# A nanobody against a Vibrio DUF4174 protein

The starting design was a 119-residue nanobody modelled against a helical face of a DUF4174 domain-containing protein from Vibrio.

Target sequence: MTKASVTNVISKTLNALITSTVMFMILSVNSLHAYPAYSHSKALPHRSVIYFAPTEDSIVKEFLNEVLINNCQLDERDVVIMVIAESGYTVPAWLVEEFNLDAVTNSYGIPKGSHTAVLIGKDGKEKHRWSGKTDWSLITNIIDEMPMRQQEMQRQSSRCSI

Starting nanobody: EVQLVESGGGLVQPGGSLRLSCAASGRTDSIYPMGWFRQAPGQEREFVALINWEDGLTDYSDSAKGRFTISRDNAKNTVYLQMNSLKPEDTGVYFCAALDLSSGFKGYWGQGTQVTVSS

Computed backbone of the complex, before any changes:
């Protein structure tokens, strides 16, 4: 084998490795853009609210209380709730072990130091975002206008209302 | 899985008192917050009271303030609702509810306990 032949083989192998690495990194970034929309034992589609915050402060604690208050409405709409704080606080706590939280936060363009939340549909796409206090009636109304939600309502009666 | 079991409901005269209990079992070390809801026939489920497990903060509906007290016993994984000065309007099925923070905020509900306030 000439020096030129060995250089061409190494270059082609290096280009293939670089291409695979770039594709993997692009897919990994795209997966981080896709909400971590799974449960460990249940791969059922769900909607999500991700509440981003600087730390576990009184605003976050109030948000968690509101999640319980509105739980029946959220549960019947298949909504999963998460909290991601810049301090490293997360709900659920296992998020830090499974996701790069800085990459998730940056992929949604969350301003540092803000209380910003995003609503994600069952298709994994952002449907709405807001800052500070949550308007749960608005959130449930946005969800109820989604085509898949309208089909769900035809098959199921609400257990939260008459 | 978390299981919630309510007890302590019953028939009481107006002005009387009842103490409801909600025992949590299963994976309870991630429960936060817990609370009580009620439902009268033909009505929506109504928030009554909640307690945050981590810091013990409480919140009450307007109808519960001053009459009801929510408390917890962490050793027993139990939440209590002390209901005083009961009125006929307090009649309904009382449900315990909890969020499981480890499962992405899955809500758990008890089967309910009937409270009837009637002379």
């Amino acid at each position: 084998m000439t020096k030129a032949s060995v250089t061409n083989v190494i270059s082609k192998t290096l280009n293939a490795l670089i291409t695979s690495t770039v594709m993997f990194m692009i897919l990994s970034v795209n997966s981080l853009h896709a909400y971590p929309a799974y449960s460990h034992s249940k791969a059922l589609p769900h909607r999500s609210v991700i509440y981003f915050a600087p730390t576990e402060d009184s605003i976050v604690k109030e948000f968690l209380n509101e999640v319980l208050i509105n739980n029946c409405q959220l549960d019947e709409r298949d909504v999963v709730i998460m909290v991601i704080a810049e301090s490293g606080y997360t709900v659920p706590a296992w998020l830090v072990e499974e996701f790069n939280l800085d990459a998730v936060t940056n992929s949604y363009g969350i301003p540092k130091g803000s209380h910003t939340a995003v609503l994600i549909g069952k298709d994994g796409k952002e449907k709405h975002r807001w800052s500070g206090k949550t308007d749960w009636s608005l959130i449930t109304n946005i969800i109820d206008e989604m085509p898949m939600r309208q089909q769900e309502m035809q098959r199921q009666s609400s257990r939260c209302s008459i | 899985e978390v299981q919630l079991v309510e007890s302590g409901g019953g028939l009481v005269q107006p002005g009387g008192s009842l103490r409801l209990s909600c025992a949590a079992s299963g994976r309870t070390d991630s429960i936060y917050p817990m609370g009580w809801f009620r439902q009268a026939p033909g009505q929506e489920r109504e928030f009554v009271a909640l307690i945050n497990w981590e810091d013990g903060l409480t919140d009450y509906s307007d109808s519960a303030k001053g009459r009801f007290t929510i408390s917890r016993d962490n050793a027993k994984n139990t939440v209590y609702l002390q209901m005083n000065s009961l009125k006929p309007e307090d009649t309904g099925v009382y449900f315990c509810a909890a969020l499981d923070l480890s499962s992405g905020f899955k809500g758990y509900w008890g089967q309910g306990t009937q409270v009837t306030v009637s002379s």

All structures and binding outcomes described here came from computation, not from experiment. Numbering is sequential along each chain and follows no antibody scheme.

The nanobody's Tyr32 and Pro33 in CDR1 lay on the target's Leu64 and Leu68. Its framework residues Phe37 and Phe47, with Leu50 of CDR2, covered target Asn65, Leu68 and Ile69, while its Asp55 formed a salt bridge with target Lys61. In CDR3, Leu99 met target Val67, Leu68 and Asn71, and Leu101 and Phe105 reached the strand residues Val91 and Ile81.

Each trial was compared with the parent, the best design up to that point. Mutations always refer to the nanobody.

## Trial 1: Y32F

Y32F left predicted affinity essentially unchanged. Tyr32 had rested against target Leu64, whereas the phenylalanine, lacking only the hydroxyl, made no consistent contact. Elsewhere, the backbone of binder Gly107 gained a hydrogen bond to target Asn71, which may have offset the loss. The parent was retained.

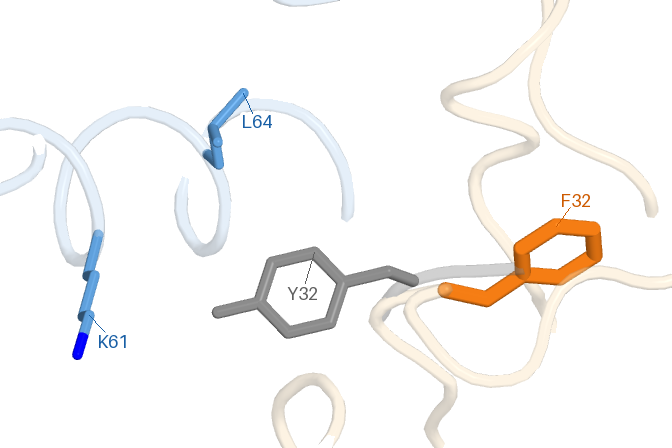
Y32F near target Lys61 and Leu64, with the old side chain gray, the new one orange and target residues blue. Here and below, any dashes link polar atoms that lie close in one sampled model; the text counts only contacts that most of the models share.

## Trial 2: P33V/N52R/E54D

P33V/N52R/E54D was predicted to improve binding and became the parent. Valine kept proline's contact with target Leu68. In CDR2, Asn52 had only grazed the target, but the longer arginine lay against Lys61, and shortening Glu54 to aspartate removed a close approach to the like-charged target Glu56. Together these changes apparently outweighed the loss of the binder's Asp55 salt bridge and of its Ser102 hydrogen bond to target Trp94.

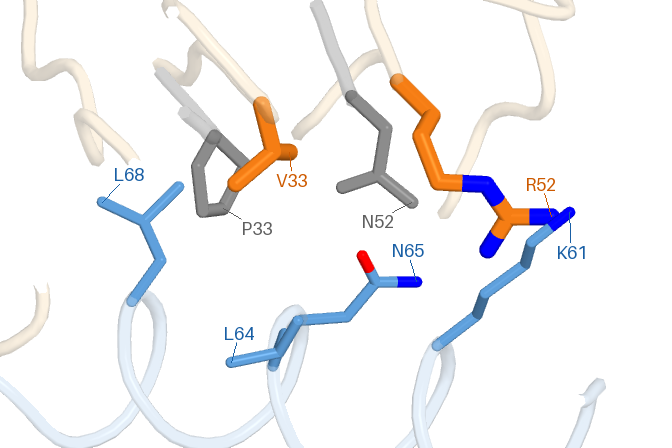
P33V and N52R beside target Lys61, Leu64, Asn65 and Leu68.

## Trial 3: G107A

With G107A, predicted affinity was much higher. Gly107 in CDR3 had scarcely reached target Asn71. Alanine both packed against that residue and hydrogen-bonded to it through the backbone, and the backbone of binder Phe105 bonded to it too. The methyl group probably added contact while restricting a flexible part of the loop. This single mutation was carried forward.

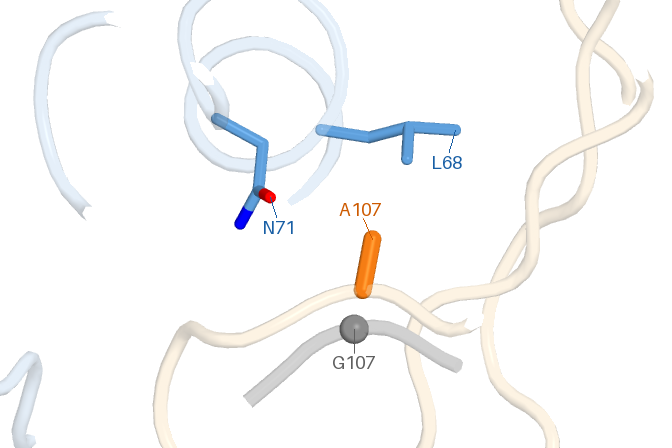
G107A with target Leu68 and Asn71.

## Trial 4: G35T/L50Q/G104K

G35T/L50Q/G104K was a far poorer predicted binder and was discarded. No reliable complex emerged, so only the old contacts offered clues. Gly35 had sat at the edge of target Leu68, Leu50 had covered target Asn65 and Ile69, and Gly104 had made no lasting contact. Threonine may have crowded Leu68, or glutamine may have made a poor partner for the nonpolar Ile69.

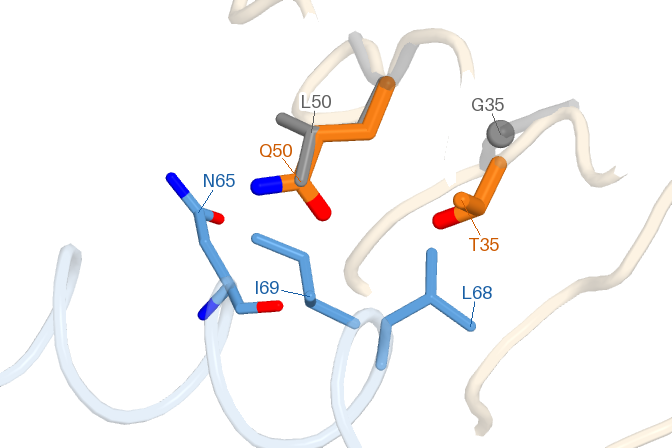
L50Q and G35T laid onto the parent's pose, with target Asn65, Leu68 and Ile69.

## Trial 5: Y32F/M34V/G104S

Y32F/M34V/G104S was predicted to boost binding and replaced the parent. Phe32 now lay against target Lys61 as well as Leu64; Val34, like methionine, only brushed Leu68, and Ser104 stayed clear. Binder Arg52 gained contact with target Asn65 and Asp54 formed a salt bridge with Lys61, although Ala107 lost its hydrogen bond. A closer fit around Lys61 may explain the gain, but Y32F alone had been neutral in the starting design and could not be given the credit.

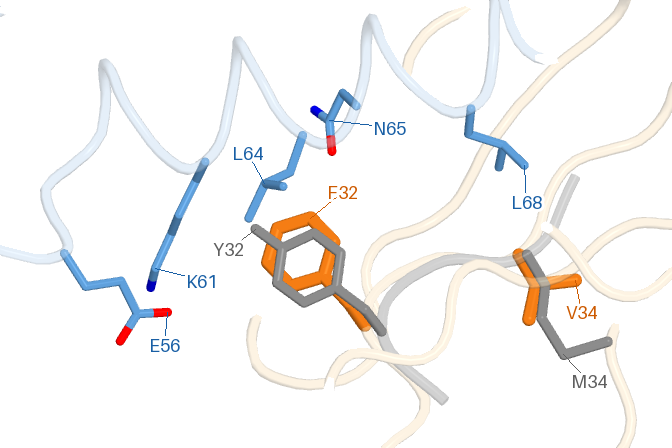
Y32F and M34V near target Lys61, Leu64, Asn65 and Leu68.

## Trial 6: D54E/L101F/S103H

Predicted affinity was lower for D54E/L101F/S103H, so the parent stayed. Glu54 preserved the salt bridge to target Lys61, and His103 remained as peripheral as serine. Phe101 touched target Leu64 and Val91 but lacked leucine's backbone hydrogen bond with Ala93, perhaps because the ring displaced the loop. The binder also lost a hydrogen bond from Glu44 to target Gln73 and the contact of Arg52 with Asn65.

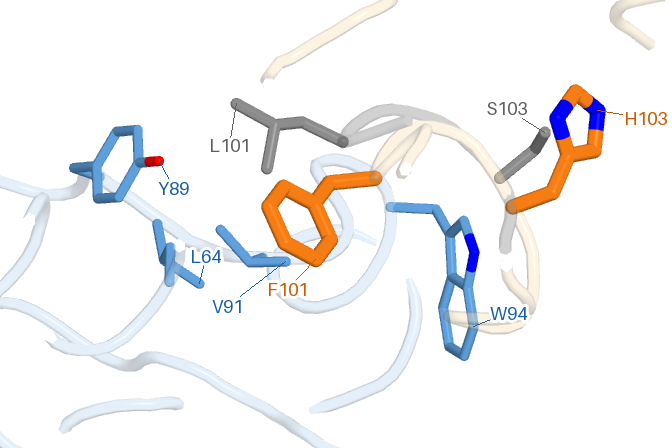
L101F and S103H with target Leu64, Tyr89, Val91 and Trp94.

## Trial 7: F32L/G35W

F32L/G35W was predicted to impair binding severely and was dropped. The variant could not be placed on the target with confidence. Leucine removed the ring that had covered target Lys61 and Leu64, while tryptophan put the largest side chain where glycine had bordered Leu68. Crowding at position 35 was a plausible cause, though it was not tested separately.

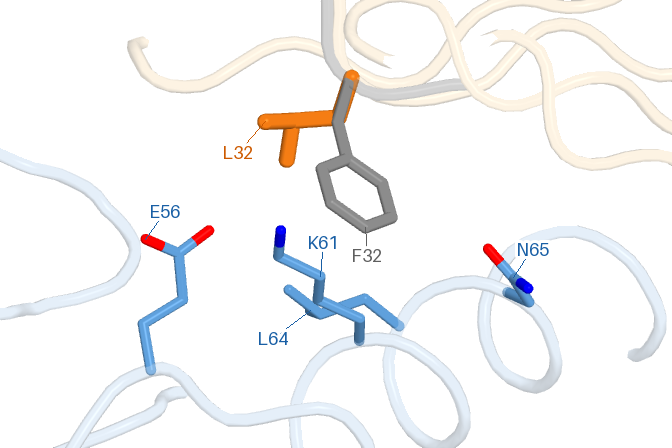
F32L laid onto the parent's pose, near target Lys61, Leu64 and Asn65.

## Trial 8: S102G/F105V

S102G/F105V gave a better predicted binder, which became the parent. Phe105 had spread across target Ser39, Val80, Ile81, Met82, Pro92 and Trp94, whereas valine touched just Ile81. Gly102, like serine, made only glancing contact, but binder Ser103 gained a backbone hydrogen bond to target Trp94. Smaller residues may have let CDR3 settle more comfortably; broader contact had evidently not meant a better fit.

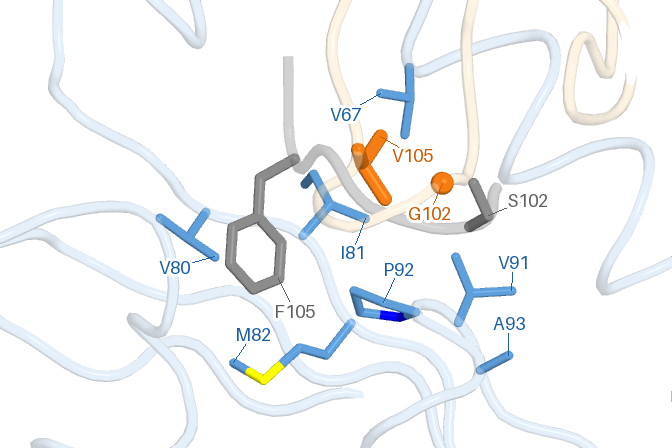
F105V and S102G with target Val80, Ile81, Met82, Pro92 and Ala93.

## Trial 9: S104T

S104T made no appreciable difference to predicted affinity. Serine had skimmed target Pro92, while threonine hydrogen-bonded to target Tyr38, and framework Gln39 gained contacts with the target's terminal Ile162. These peripheral interactions may have been too exposed to water to add much. The mutation was not kept.

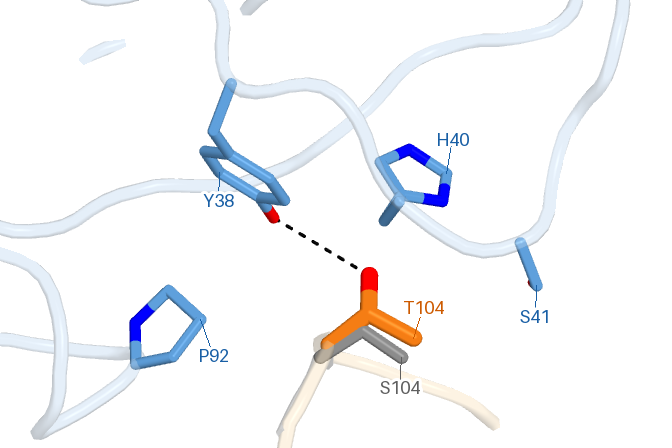
S104T near target Tyr38, His40, Ser41 and Pro92.

## Trial 10: F32N/L99F/V105I

F32N/L99F/V105I was predicted to diminish binding sharply and was set aside. The small, polar Asn32 gave up phenylalanine's contacts with target Lys61 and Leu64. Phe99 kept Leu68 but exchanged Val67 for Asn71, while Ile105 still met Ile81. Binder Arg52 left Lys61 and Asn65 to pair with target Glu56, and the Asp54 salt bridge broke. Poorer coverage of the helix probably outweighed the new ion pair.

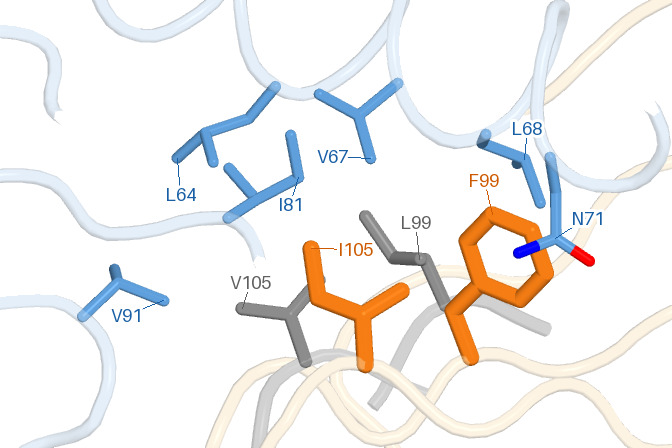
L99F and V105I with target Val67, Leu68, Asn71 and Ile81.

## Trial 11: V33I/L50M/L101A

Predicted affinity was far lower with V33I/L50M/L101A, and the parent stood. The nanobody shifted on the target: Ile33 met Leu64 instead of Leu68, Met50 kept Asn65 but lost Ile69, and Ala101 touched Pro92 in place of Leu64 and Val91. Binder Arg52 paired with target Glu56 but also approached the like-charged Lys61, whose bridge to Asp54 disappeared. Nonpolar character alone seemed insufficient when size and shape changed.

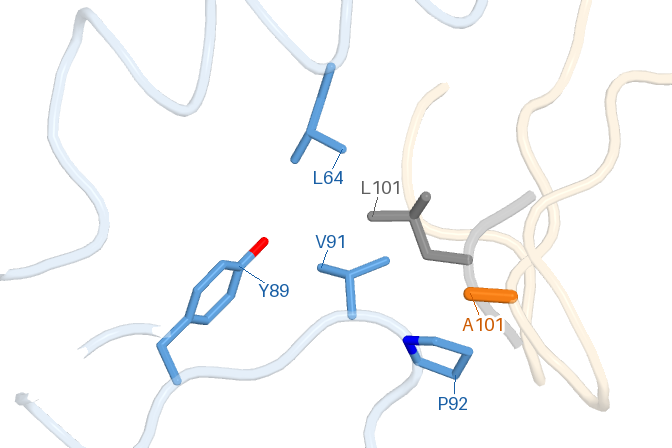
L101A with target Leu64, Tyr89, Val91 and Pro92.

## Trial 12: G35D/A98E

G35D/A98E was predicted to impair binding greatly and was rejected. Both original residues had lain at the margin of target Leu68. Asp35 now pressed on it and Glu98 stayed close, placing carboxylates beside a side chain that could not compensate for their loss of water. That mismatch may have driven the accompanying shift in pose, in which binder Phe32 left Lys61 and Leu64, and Val33 left Leu68.

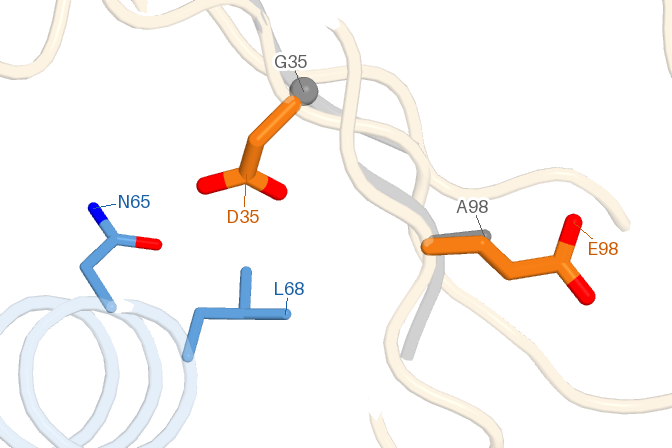
G35D and A98E near target Asn65 and Leu68, with the parent laid onto the new pose.

## Trial 13: F32D/L99S/S103R

F32D/L99S/S103R proved a much poorer predicted binder and went no further. Asp32 held neither of phenylalanine's partners, target Lys61 and Leu64. Ser99 retained Leu68 but lost Val67, and Arg103 lacked the backbone hydrogen bond to Trp94. Although binder Arg52 gained a hydrogen bond to target Asn65, the Asp54 salt bridge and Leu101's contact with Val91 vanished. Stripping nonpolar surface from both loops was a likely cause.

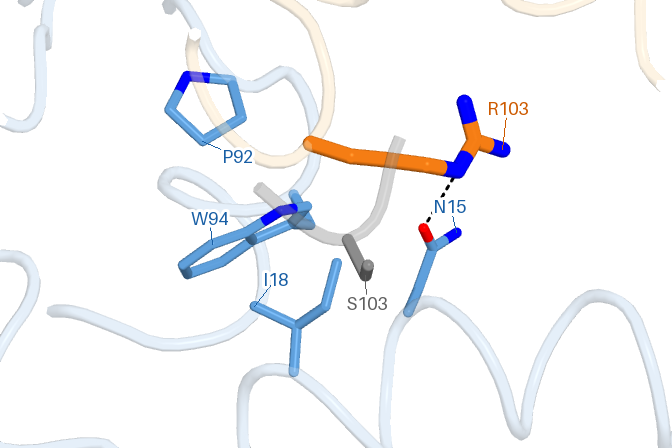
S103R near target Pro92 and Trp94, with the parent laid onto the new pose.

## Trial 14: L50Y/D55E/L99I

For L50Y/D55E/L99I, predicted affinity was markedly lower, leaving the parent in place. Tyr50 kept leucine's contacts and added a hydrogen bond to target Asn65. Glu55 formed a salt bridge with Lys61 that Asp55 had not, but binder Asp54 lost its own, and Arg52 left Asn65. Ile99, branched nearer the backbone than leucine, held target Leu68 but lost Val67. This mixture of gains and losses did not readily explain so large a drop.

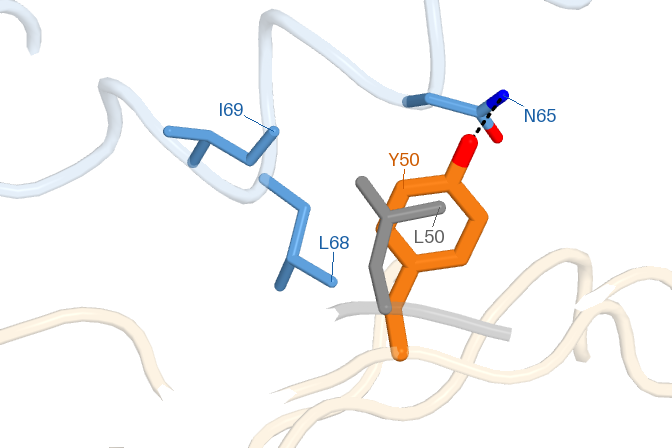
L50Y with target Asn65, Leu68 and Ile69.

## Trial 15: V33Y/L99W/A107Q

V33Y/L99W/A107Q was predicted to diminish binding drastically and was not adopted. No dependable pose was found. Val33, Leu99 and Ala107 had fitted against target Leu68, Val67 and Asn71, and every replacement was considerably larger, suggesting too much bulk along the helix.

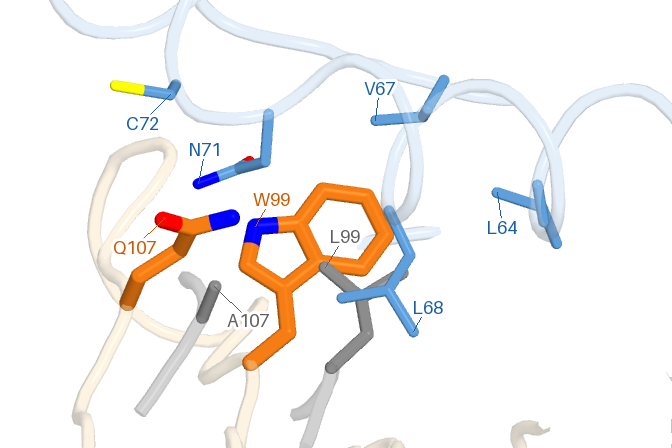
L99W and A107Q with target Val67, Leu68 and Asn71.

## Trial 16: L101I

L101I was about as good a predicted binder as the parent, which was kept. Isoleucine maintained contact with target Val91 but lost Leu64, and framework Trp109 gained contact with target Asn71. Position 101 therefore seemed to tolerate either isomer, with its Leu64 contact dispensable.

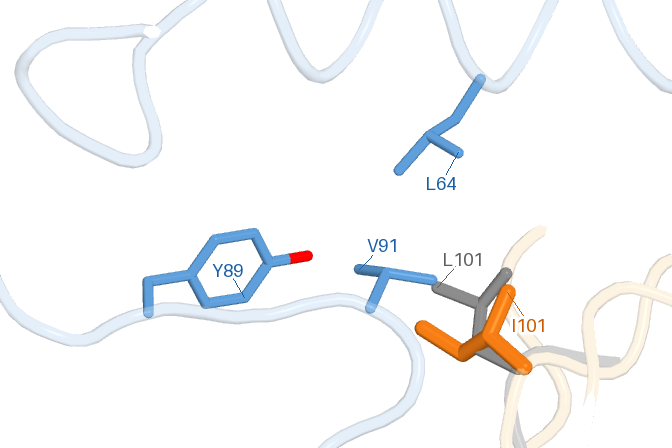
L101I with target Leu64, Tyr89 and Val91.

## Trial 17: F32Y/L101H/G102A

F32Y/L101H/G102A was predicted to impair binding and was not carried forward. Tyr32 kept target Leu64 but lost Lys61, and binder Arg52 left Asn65. His101 retained target Val91 without Leu64, and both it and Ala102 made backbone hydrogen bonds with Ala93. These bonds may not have repaid the looser fit near Lys61 or the placement of a polar ring against Val91.

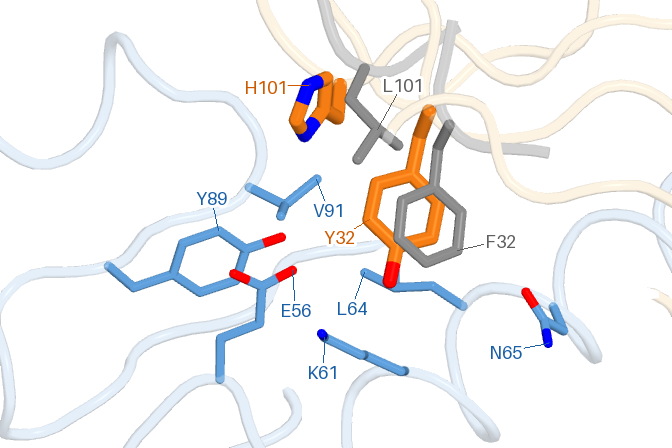
L101H and F32Y with target Lys61, Leu64, Asn65 and Val91.

## Trial 18: V33I/L99W

V33I/L99W had a far lower predicted affinity and was discarded. Ile33 added target Leu64 to its Leu68 contact, while Trp99 kept Val67 but left Leu68 for Leu64 and Ile81. The pose shifted, and binder Phe32, Arg52 and Asp54 lost interactions with target Lys61 or Asn65, despite new salt bridges from Arg52 to Glu56 and Asp55 to Lys61. The added bulk probably pushed the nanobody out of register.

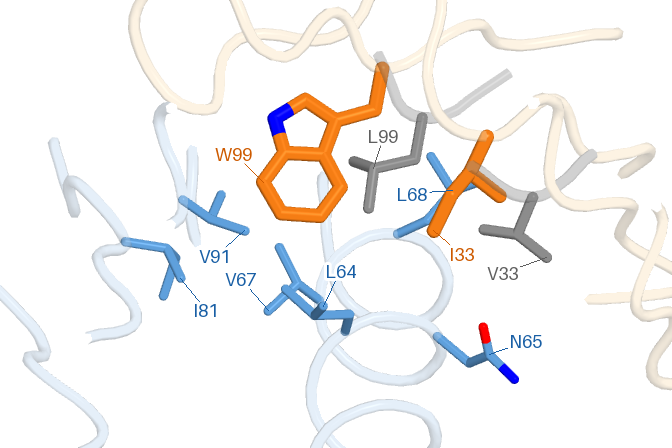
L99W and V33I with target Leu64, Val67, Leu68 and Ile81.

## The final design

The best design came from trial 8 and carried Y32F/P33V/M34V/N52R/E54D/S102G/G104S/F105V/G107A. Its predicted affinity was far higher than that of the start, and its interface was modelled with confidence.

Final nanobody: EVQLVESGGGLVQPGGSLRLSCAASGRTDSIFVVGWFRQAPGQEREFVALIRWDDGLTDYSDSAKGRFTISRDNAKNTVYLQMNSLKPEDTGVYFCAALDLGSSVKAYWGQGTQVTVSS

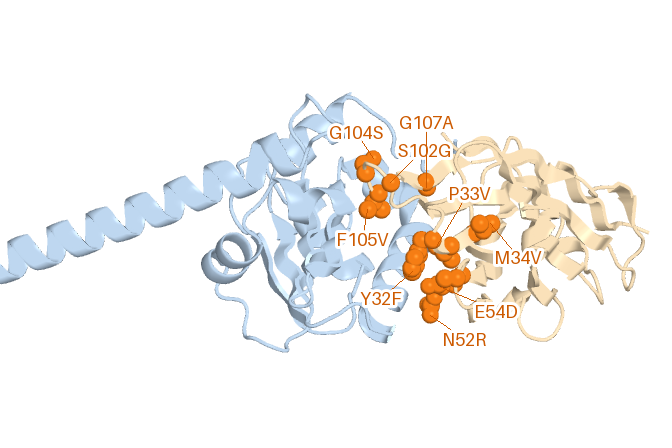
The final complex, with the target pale blue, the nanobody pale orange and side chains that differ from the start as orange spheres.

## What this target wants from a binder

The predictions favored close, nonpolar coverage of the target's Leu64, Val67, Leu68 and Ile69, supplied by the binder's Phe32, Val33, Phe37, Phe47, Leu50 and Leu99. At one end of this helix, they favored Arg52 lying against target Lys61 and Asn65, with Asp54 pairing with Lys61. At the other, they favored alanine at 107 against target Asn71, the one large gain traced to a single mutation.

Toward the target's strands, the preferred CDR3 had leucine or isoleucine at 101 against Val91, and glycine at 102 together with valine at 105, which met Ile81. That loop also offered a backbone hydrogen bond from Ser103 to target Trp94, while position 104 accepted serine or threonine.

The predictions disfavored larger residues at 33, polar or charged residues at 32, and every replacement tried for Gly35, Leu50 and Leu99, although all of these were tested only in combination. They thus argued against bulk or charge near target Leu68, and against trading a snug fit on the helix for extra hydrogen bonds or salt bridges.